Designing an antibody against a bacterial DUF3850 protein

The surface this antibody covers is a short helix carrying an exposed tryptophan and several charged side chains, together with neighbouring loops and strands. The target is a bacterial DUF3850 domain-containing protein, and the binder is an Fv, a pair of heavy and light variable domains. Every structure and outcome here is a computer prediction, untested by experiment.

Target: MMTHNLKTLPVYFNRVWELEKQFEIRKNDRGFQTGDKLRLEEWTEKDGYTQRFIECTVKYVLHGFEGLTDGYVALGIEINSCVS

Starting antibody: VH: DVQLQESGPSLVKPSQTLSLTCSVTGDSVYKGIWSWIRKFPGNRLEYMGYVYYNDYTHYNPSLKSRISITRDTSKNQYYLDLNSVTTEDTATYYCANTTRGYWGQGTLVTVSA VL: DIVLTQSPATLSVTPGNSVSLSCRASQSVYDNLHWYQQKSHESPRLLIKFATTRMSGIPSRFSGSGSGTDFTLSINSVETEDFGMYFCQQLYTDPKTFGGGTKLEIK

In silico complex, binder last:
């Protein structure tokens, strides 16, 4: 089990915070696996990190799908906790 | 089907604490944003604050010293306490999960001597 | 606090005509904006979430557009049940804030 810290723009961060978005699409530069933890860290271009974050578990990994750019994965996620 | 229902007093005296309960059925208060919102006479809406899981809270700064929002996941309820009320706190109070479109019916609370 | 300015304050329309309601934010909220309808003695009803996503059960004559600071709720061919108050709400930063509302009334 690995924990991956990921910068997340407010528009997408708020969608996860509100339980509207339950996936992430990322370059698979970390070797994401089912059971891994994600720490989504809200980050803005202007001010950097806002200190809000969401912890999720990767529930499944979609890779090699025709609709994804090579080297990218879609991650199904489930929120475990949130902190600011 | 998700339902939210406010309960509590309809009349509170100045300087007292206004305490309201939101009972939720059809969804769990464990996850998501569970809010209190009030509508003043004259149709002005104020987002008072919310509770989130891990008991994270955010309160409107205009109310921060007077407001507390808590939850009880075993009862599937969340609560508003507003201390030291004045007649300016007379409003219709709603519990809500705004992004999911869940609103209670609202309860009018009048603050008068 | 992010201030939401709704215009016009009152909009008179004959049923069958189309209208646009404006909500402008004091700083960018990206697409983190909701639209509500509230009729007398009722709770607010969420029409559009995240600027453009119509909620289930909301008639297709309602649509939302915009991002950043300038947002529009459009109602094509207004019906008599559409009269009432309309509010926008931002959820980009805390505290969450509401606009002052637009009253849609019969001309």
């Amino acid at each position: 089990m690995m924990t991956h810290n990921l910068k997340t723009l407010p528009v997408y961060f708020n969608r996860v915070w509100e339980l509207e978005k339950q996936f992430e699409i990322r370059k698979n530069d970390r070797g994401f696996q089912t059971g891994d933890k994600l720490r989504l860290e809200e980050w803005t271009e202007k001010d950097g990190y806002t200190q809000r974050f969401i912890e999720c578990t990767v529930k499944y990994v979609l890779h090699g799908f025709e609709g994804l750019t090579d080297g990218y994965v879609a991650l199904g996620i489930e929120i475990n906790s949130c902190v600011s | 089907d998700v339902q939210l229902q406010e309960s509590g007093p309809s009349l509170v005296k100045p300087s007292q604490t206004l305490s309201l309960t939101c009972s939720v059925t059809g969804d769990s208060v464990y996850k998501g944003i569970w809010s209190w919102i009030r509508k003043f006479p004259g149709n002005r809406l104020e987002y008072m604050g919310y509770v989130y899981y891990n008991d994270y809270t955010h309160y409107n700064p205009s109310l921060k010293s007077r407001i507390s929002i808590t939850r009880d996941t075993s009862k599937n309820q969340y609560y508003l306490d507003l201390n030291s009320v004045t007649t300016e706190d007379t409003a219709t109070y709603y519990c809500a999960n705004t992004t999911r479109g869940y609103w209670g019916q609202g309860t009018l609370v009048t603050v008068s001597a | 606090d992010i201030v939401l300015t709704q215009s016009p304050a009152t909009l008179s329309v004959t049923p069958g005509n189309s209208v646009s309601l404006s909500c402008r934010a004091s700083q960018s909220v990206y697409d983190n904006l909701h639209w509500y309808q509230q009729k007398s003695h009722e709770s607010p009803r969420l029409l559009i979430k995240f600027a453009t996503t119509r909620m289930s059960g909301i008639p297709s004559r309602f649509s939302g557009s915009g991002s950043g600071t300038d947002f529009t709720l459009s109602i094509n061919s207004v019906e008599t049940e559409d009269f009432g108050m309309y509010f926008c709400q931002q959820l980009y930063t805390d505290p969450k804030t509401f606009g002052g509302g637009t009253k849609l009334e019969i001309k």

Numbering runs sequentially along each chain. Antibody residues are marked heavy or light, and unmarked residues belong to the target. Each mutant is compared with the baseline, the best design so far, and its changes carry forward only if it comes out ahead.

What does serine in place of light Tyr92, in CDR-L3, do? Predicted affinity is about the same. The tyrosine rests on Pro10 and hydrogen-bonds through its backbone to Asn14. Serine gives up both, but its backbone bonds to Arg52, which may compensate.

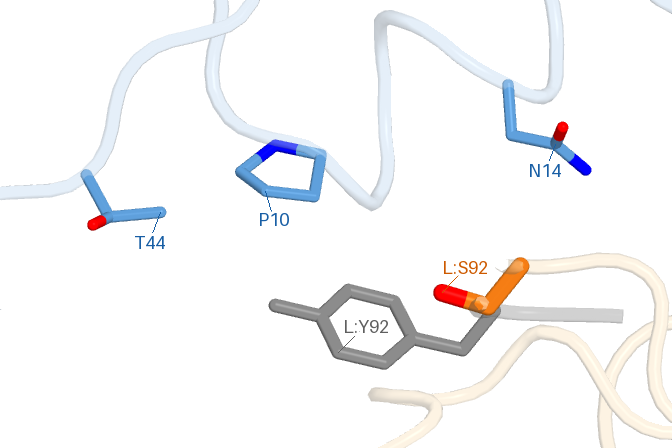
Serine in place of light Tyr92 near Pro10, Asn14 and Thr44, with the old side chain gray, the new one orange and target residues blue. The close-ups each come from a single predicted structure, whose polar contacts are dashed; the text goes by what most predictions agree on, which may be fewer bonds.

How about isoleucine in place of heavy Tyr53 and histidine in place of heavy Tyr56, both in CDR-H2? Predicted affinity rises, making this the baseline. Heavy Tyr53 lies along Ile79 to Cys82, whereas isoleucine meets Leu19 and Ile79, a plausible hydrophobic match. The histidine trades Trp17 and Ser84 for Ser81, and light Tyr92 gains a hydrogen bond to Glu42. Neither change can be credited alone.

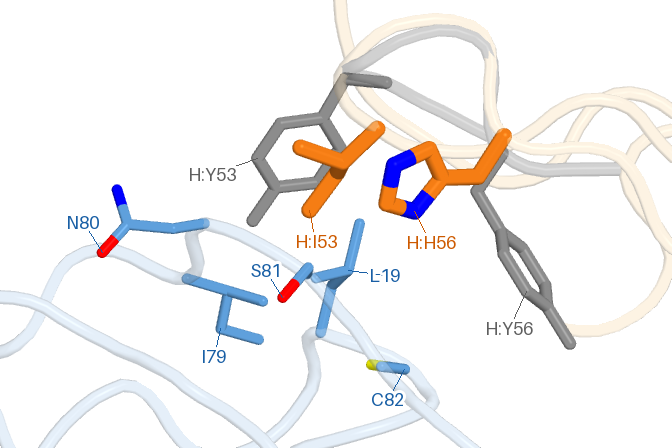
Isoleucine at heavy 53 and histidine at heavy 56 near Leu19 and Ile79 to Cys82, with the old binder laid onto the new pose.

What follows from tyrosine in place of heavy Thr99 in CDR-H3, arginine in place of light Leu91 and valine in place of light Tyr92? This mutant comes out behind in the prediction. The new tyrosine bonds to the backbone of Leu19 and Glu20, and arginine forms a salt bridge with Glu18. However, the threonine's hydrogen bond to Glu18 disappears, and valine lacks the old contacts with Pro10, Asn14 and Glu42. The losses seem to outweigh the gains.

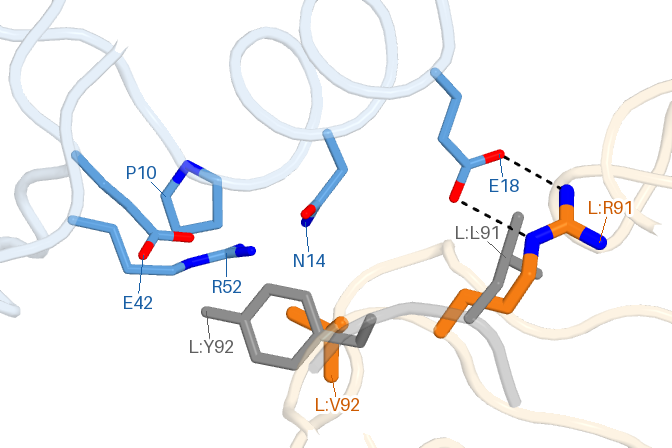
Valine at light 92 and arginine at light 91, with Pro10, Asn14, Glu18, Glu42 and Arg52.

Suppose we put asparagine in place of heavy Tyr52 and isoleucine in place of light Tyr30, in CDR-L1? Predicted affinity falls sharply, and the antibody can no longer be placed reliably. Heavy Tyr52 bonds to the backbone of Trp17 and nestles against Trp17, Leu19 and Cys82, while light Tyr30 covers Pro10. Losing the well-embedded heavy ring may be the greater cost, though the pair cannot be separated.

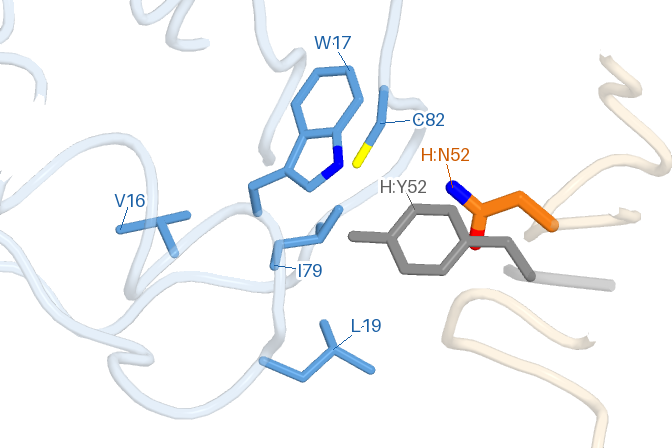
Asparagine in place of heavy Tyr52, with Val16, Trp17, Leu19, Ile79 and Cys82.

What about asparagine in place of heavy His56 and aspartate in place of light Asn32? The prediction puts this pair behind. The new asparagine only grazes Ser81, where histidine packs. Light Asn32 hydrogen-bonds to Asn14, whereas aspartate loses that bond and brings a negative charge near Glu18, probably causing repulsion.

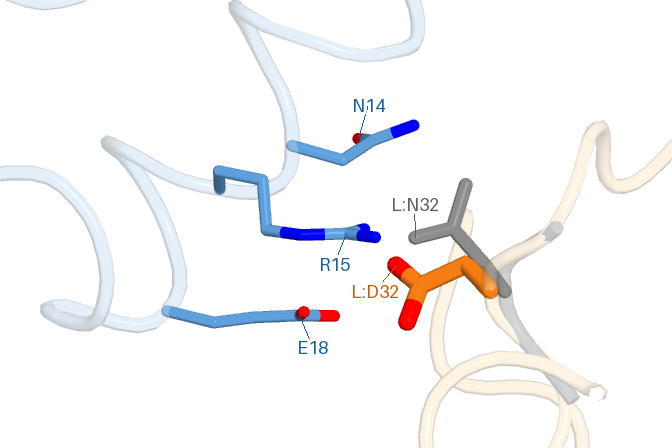
Aspartate in place of light Asn32, with Asn14, Arg15 and Glu18.

How does phenylalanine in place of heavy Tyr50, in CDR-H2, fare? Predicted affinity falls a long way. The change removes just a hydroxyl, but the hydrogen bond to Trp17 goes with it, and heavy Ile53, His56 and His58 all lose packing. The hydroxyl may help seat the whole loop.

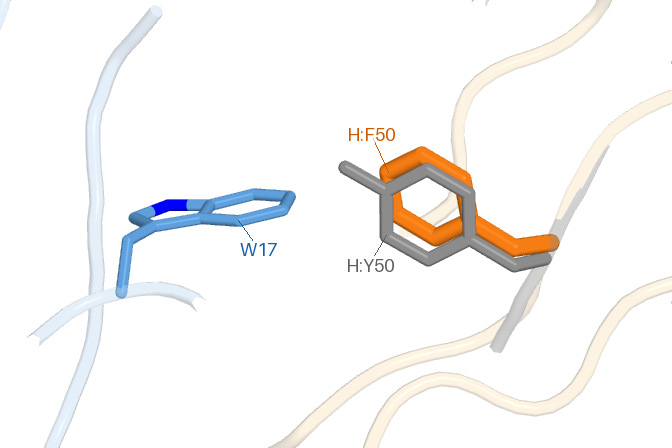
Phenylalanine in place of heavy Tyr50, beside Trp17.

What happens with valine in place of light Tyr30 and glutamine in place of light Tyr92? The mutant comes out behind in the prediction. Valine touches Val11 instead of Pro10, and glutamine bonds to Asn14 but lacks the links to Glu42 and Arg52. Removing both rings leaves neither position covering Pro10, which may explain the decline.

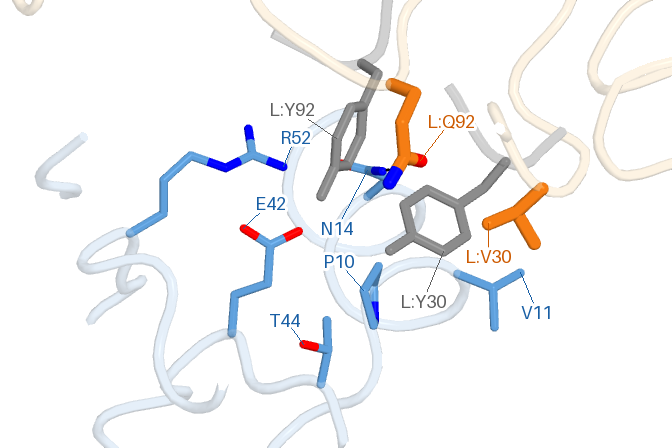
Glutamine at light 92 and valine at light 30, with Pro10, Val11, Asn14, Glu42, Thr44 and Arg52.

Does serine in place of heavy Thr99 make a difference? Predicted affinity holds about level. Threonine bonds to Glu18 and leans on Glu20, while serine merely brushes Glu18. Staying small may matter more here than those particular contacts.

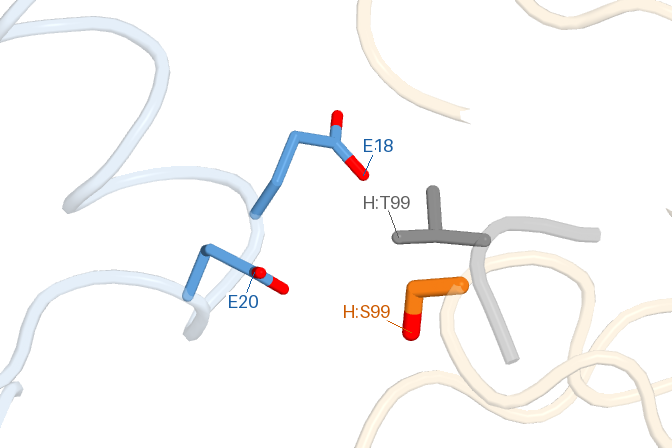
Serine in place of heavy Thr99, near Glu18 and Glu20.

And proline in place of heavy Ile33 in CDR-H1, glutamine in place of light Tyr92 and arginine in place of light Lys96? Together they come out ahead in the prediction and become the baseline. Proline keeps the packing on Glu18. Glutamine, this time alongside light Tyr30, bonds to Asn14 and Glu42 and retains the backbone link to Arg52. Lysine scarcely reaches Glu18, but arginine, with its broad charged tip, forms a salt bridge there. Any of these could contribute. Heavy Tyr50 loses its bond to Trp17, so that bond is evidently not essential in every setting.

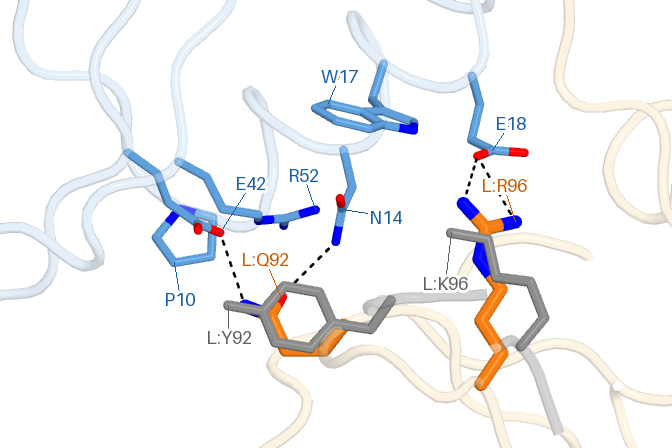
Glutamine at light 92 and arginine at light 96, with Pro10, Asn14, Trp17, Glu18, Glu42 and Arg52.

What comes of serine in place of heavy Gly32? The prediction is essentially unchanged. Serine packs against Leu19, which glycine hardly touches, but light Gln92 loses its bond to Asn14. The effects may cancel.

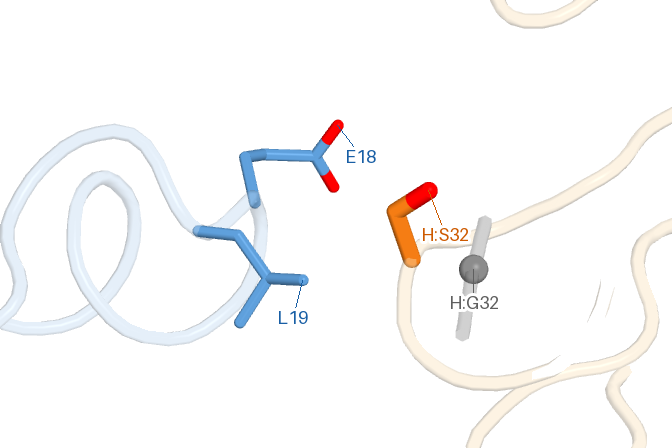
Serine in place of heavy Gly32, near Glu18 and Leu19.

How does glutamine in place of heavy Thr99 compare? It falls far behind in the prediction, with no dependable pose. Threonine sits against Glu18 and hydrogen-bonds to it. Glutamine can also form hydrogen bonds, but is probably too long for this spot, consistent with the tolerance for serine.

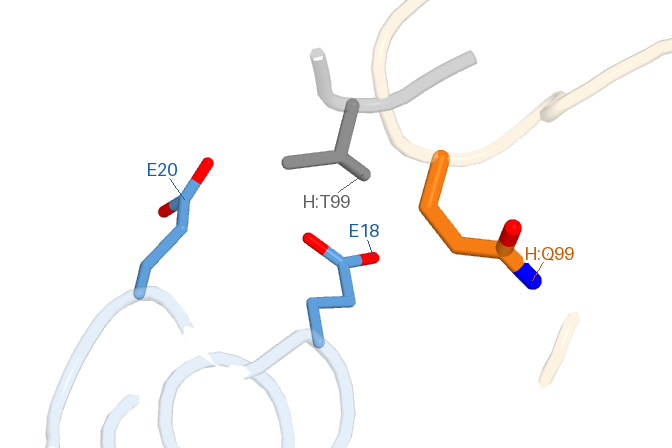
Glutamine in place of heavy Thr99, with Glu18 and Glu20.

What of tyrosine in place of heavy Thr99, glycine in place of light Tyr30 and valine in place of light Gln92? Predicted affinity falls steeply, and the binding position becomes uncertain. Bulk arrives beside Glu18, the ring covering Pro10 and Val11 is gone, and valine's side chain cannot hydrogen-bond to Asn14 or Glu42. Each is a plausible cause.

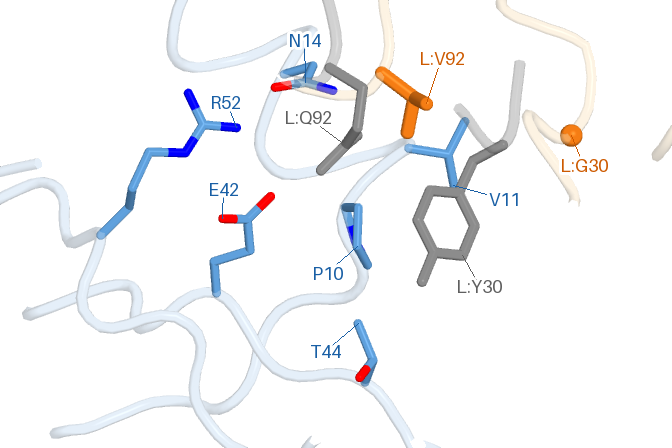
Valine at light 92 and glycine at light 30, with Pro10, Val11, Asn14, Glu42, Thr44 and Arg52.

Where do leucine in place of heavy Tyr50, tyrosine in place of light Asn32 and phenylalanine in place of light Leu91 lead? The mutant lands far behind in the prediction, without a trustworthy pose. The original residues pack on Trp17, Asn14 and Glu18, respectively. The new rings may crowd the helix, and heavy position 50 again lacks its hydroxyl.

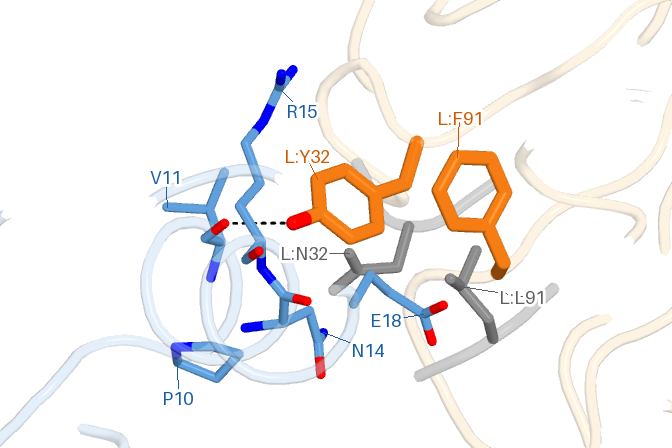
Tyrosine at light 32 and phenylalanine at light 91, with Pro10, Val11, Asn14, Arg15 and Glu18.

What if we use asparagine in place of heavy His56, serine in place of light Gln92 and lysine in place of light Arg96? There is a large fall in predicted affinity. Asparagine exchanges packing on Cys82 and a bond to Ser84 for a bond to the Cys82 backbone. Serine loses the bonds to Asn14 and Glu42. Lysine loses the Glu18 salt bridge and sits near the like charge of Arg52, suggesting that where a charge lands matters as well as its sign.

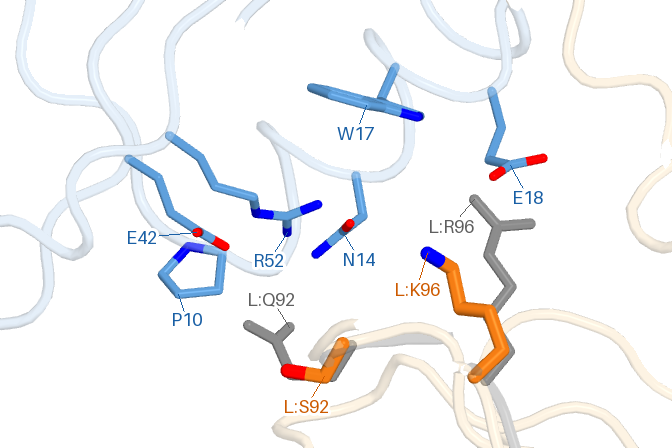
Serine at light 92 and lysine at light 96, with Pro10, Asn14, Trp17, Glu18, Glu42 and Arg52.

How does glutamate in place of heavy Pro33 turn out? Predicted affinity falls. Glutamate gains a hydrogen bond to Trp17 but gives up proline's packing on Glu18, and heavy Thr99 loses its bond to Glu18 too. An acid probably suits this acidic neighbourhood less well than nonpolar isoleucine or proline.

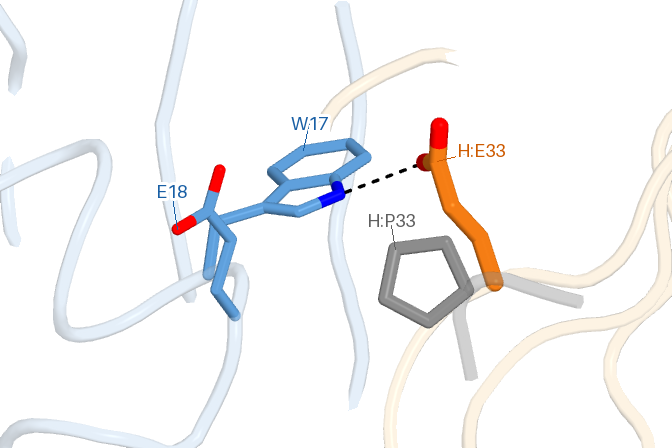
Glutamate in place of heavy Pro33, near Trp17 and Glu18.

What does alanine in place of light Asn32 bring? It comes out ahead in the prediction and becomes the baseline. Alanine makes only faint contact with Asn14, where asparagine packs, but light Phe50 now meets Asn14 and light Tyr30 reaches Thr44. A small, uncharged side chain may let its neighbours settle closer, which fits the setbacks of the mutants carrying aspartate or tyrosine here.

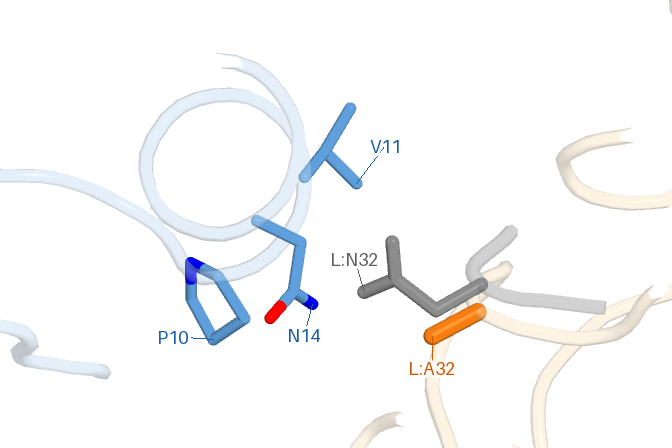
Alanine in place of light Asn32, near Pro10, Val11 and Asn14.

This mutant is the best overall, far ahead of the start in predicted affinity and with a confidently modelled interface. It carries heavy Pro33, Ile53 and His56, and light Ala32, Gln92 and Arg96.

Final antibody: VH: DVQLQESGPSLVKPSQTLSLTCSVTGDSVYKGPWSWIRKFPGNRLEYMGYVYINDHTHYNPSLKSRISITRDTSKNQYYLDLNSVTTEDTATYYCANTTRGYWGQGTLVTVSA VL: DIVLTQSPATLSVTPGNSVSLSCRASQSVYDALHWYQQKSHESPRLLIKFATTRMSGIPSRFSGSGSGTDFTLSINSVETEDFGMYFCQQLQTDPRTFGGGTKLEIK

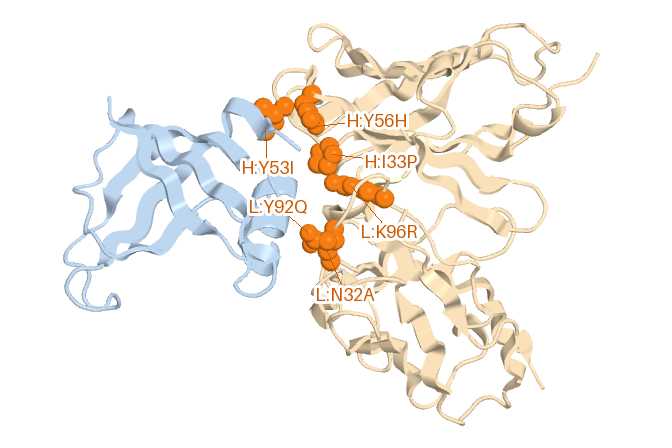
The final complex, with the target pale blue, the binder pale orange and side chains that differ from the start as orange spheres.

The predictions favor a binder built around Trp17 and Glu18. Near Trp17, they favor tyrosines at heavy 50 and 52. Around Glu18, they favor a small residue at heavy 99, nonpolar packing from heavy 33 and light 91, and arginine at light 96. Heavy Ile53 and His56 cover the stretch from Ile79 to Ser84, while a ring at light 30 covers Pro10 and glutamine at light 92 bonds to Asn14 and Glu42. Light 32 does best small and neutral. The salt bridges from light Asp31 to Arg15 and from light framework Lys49 to Glu20 persist, though neither residue was varied. The predictions argue against acids near Glu18, long or bulky side chains at heavy 99, and trimming the tyrosines beside Trp17.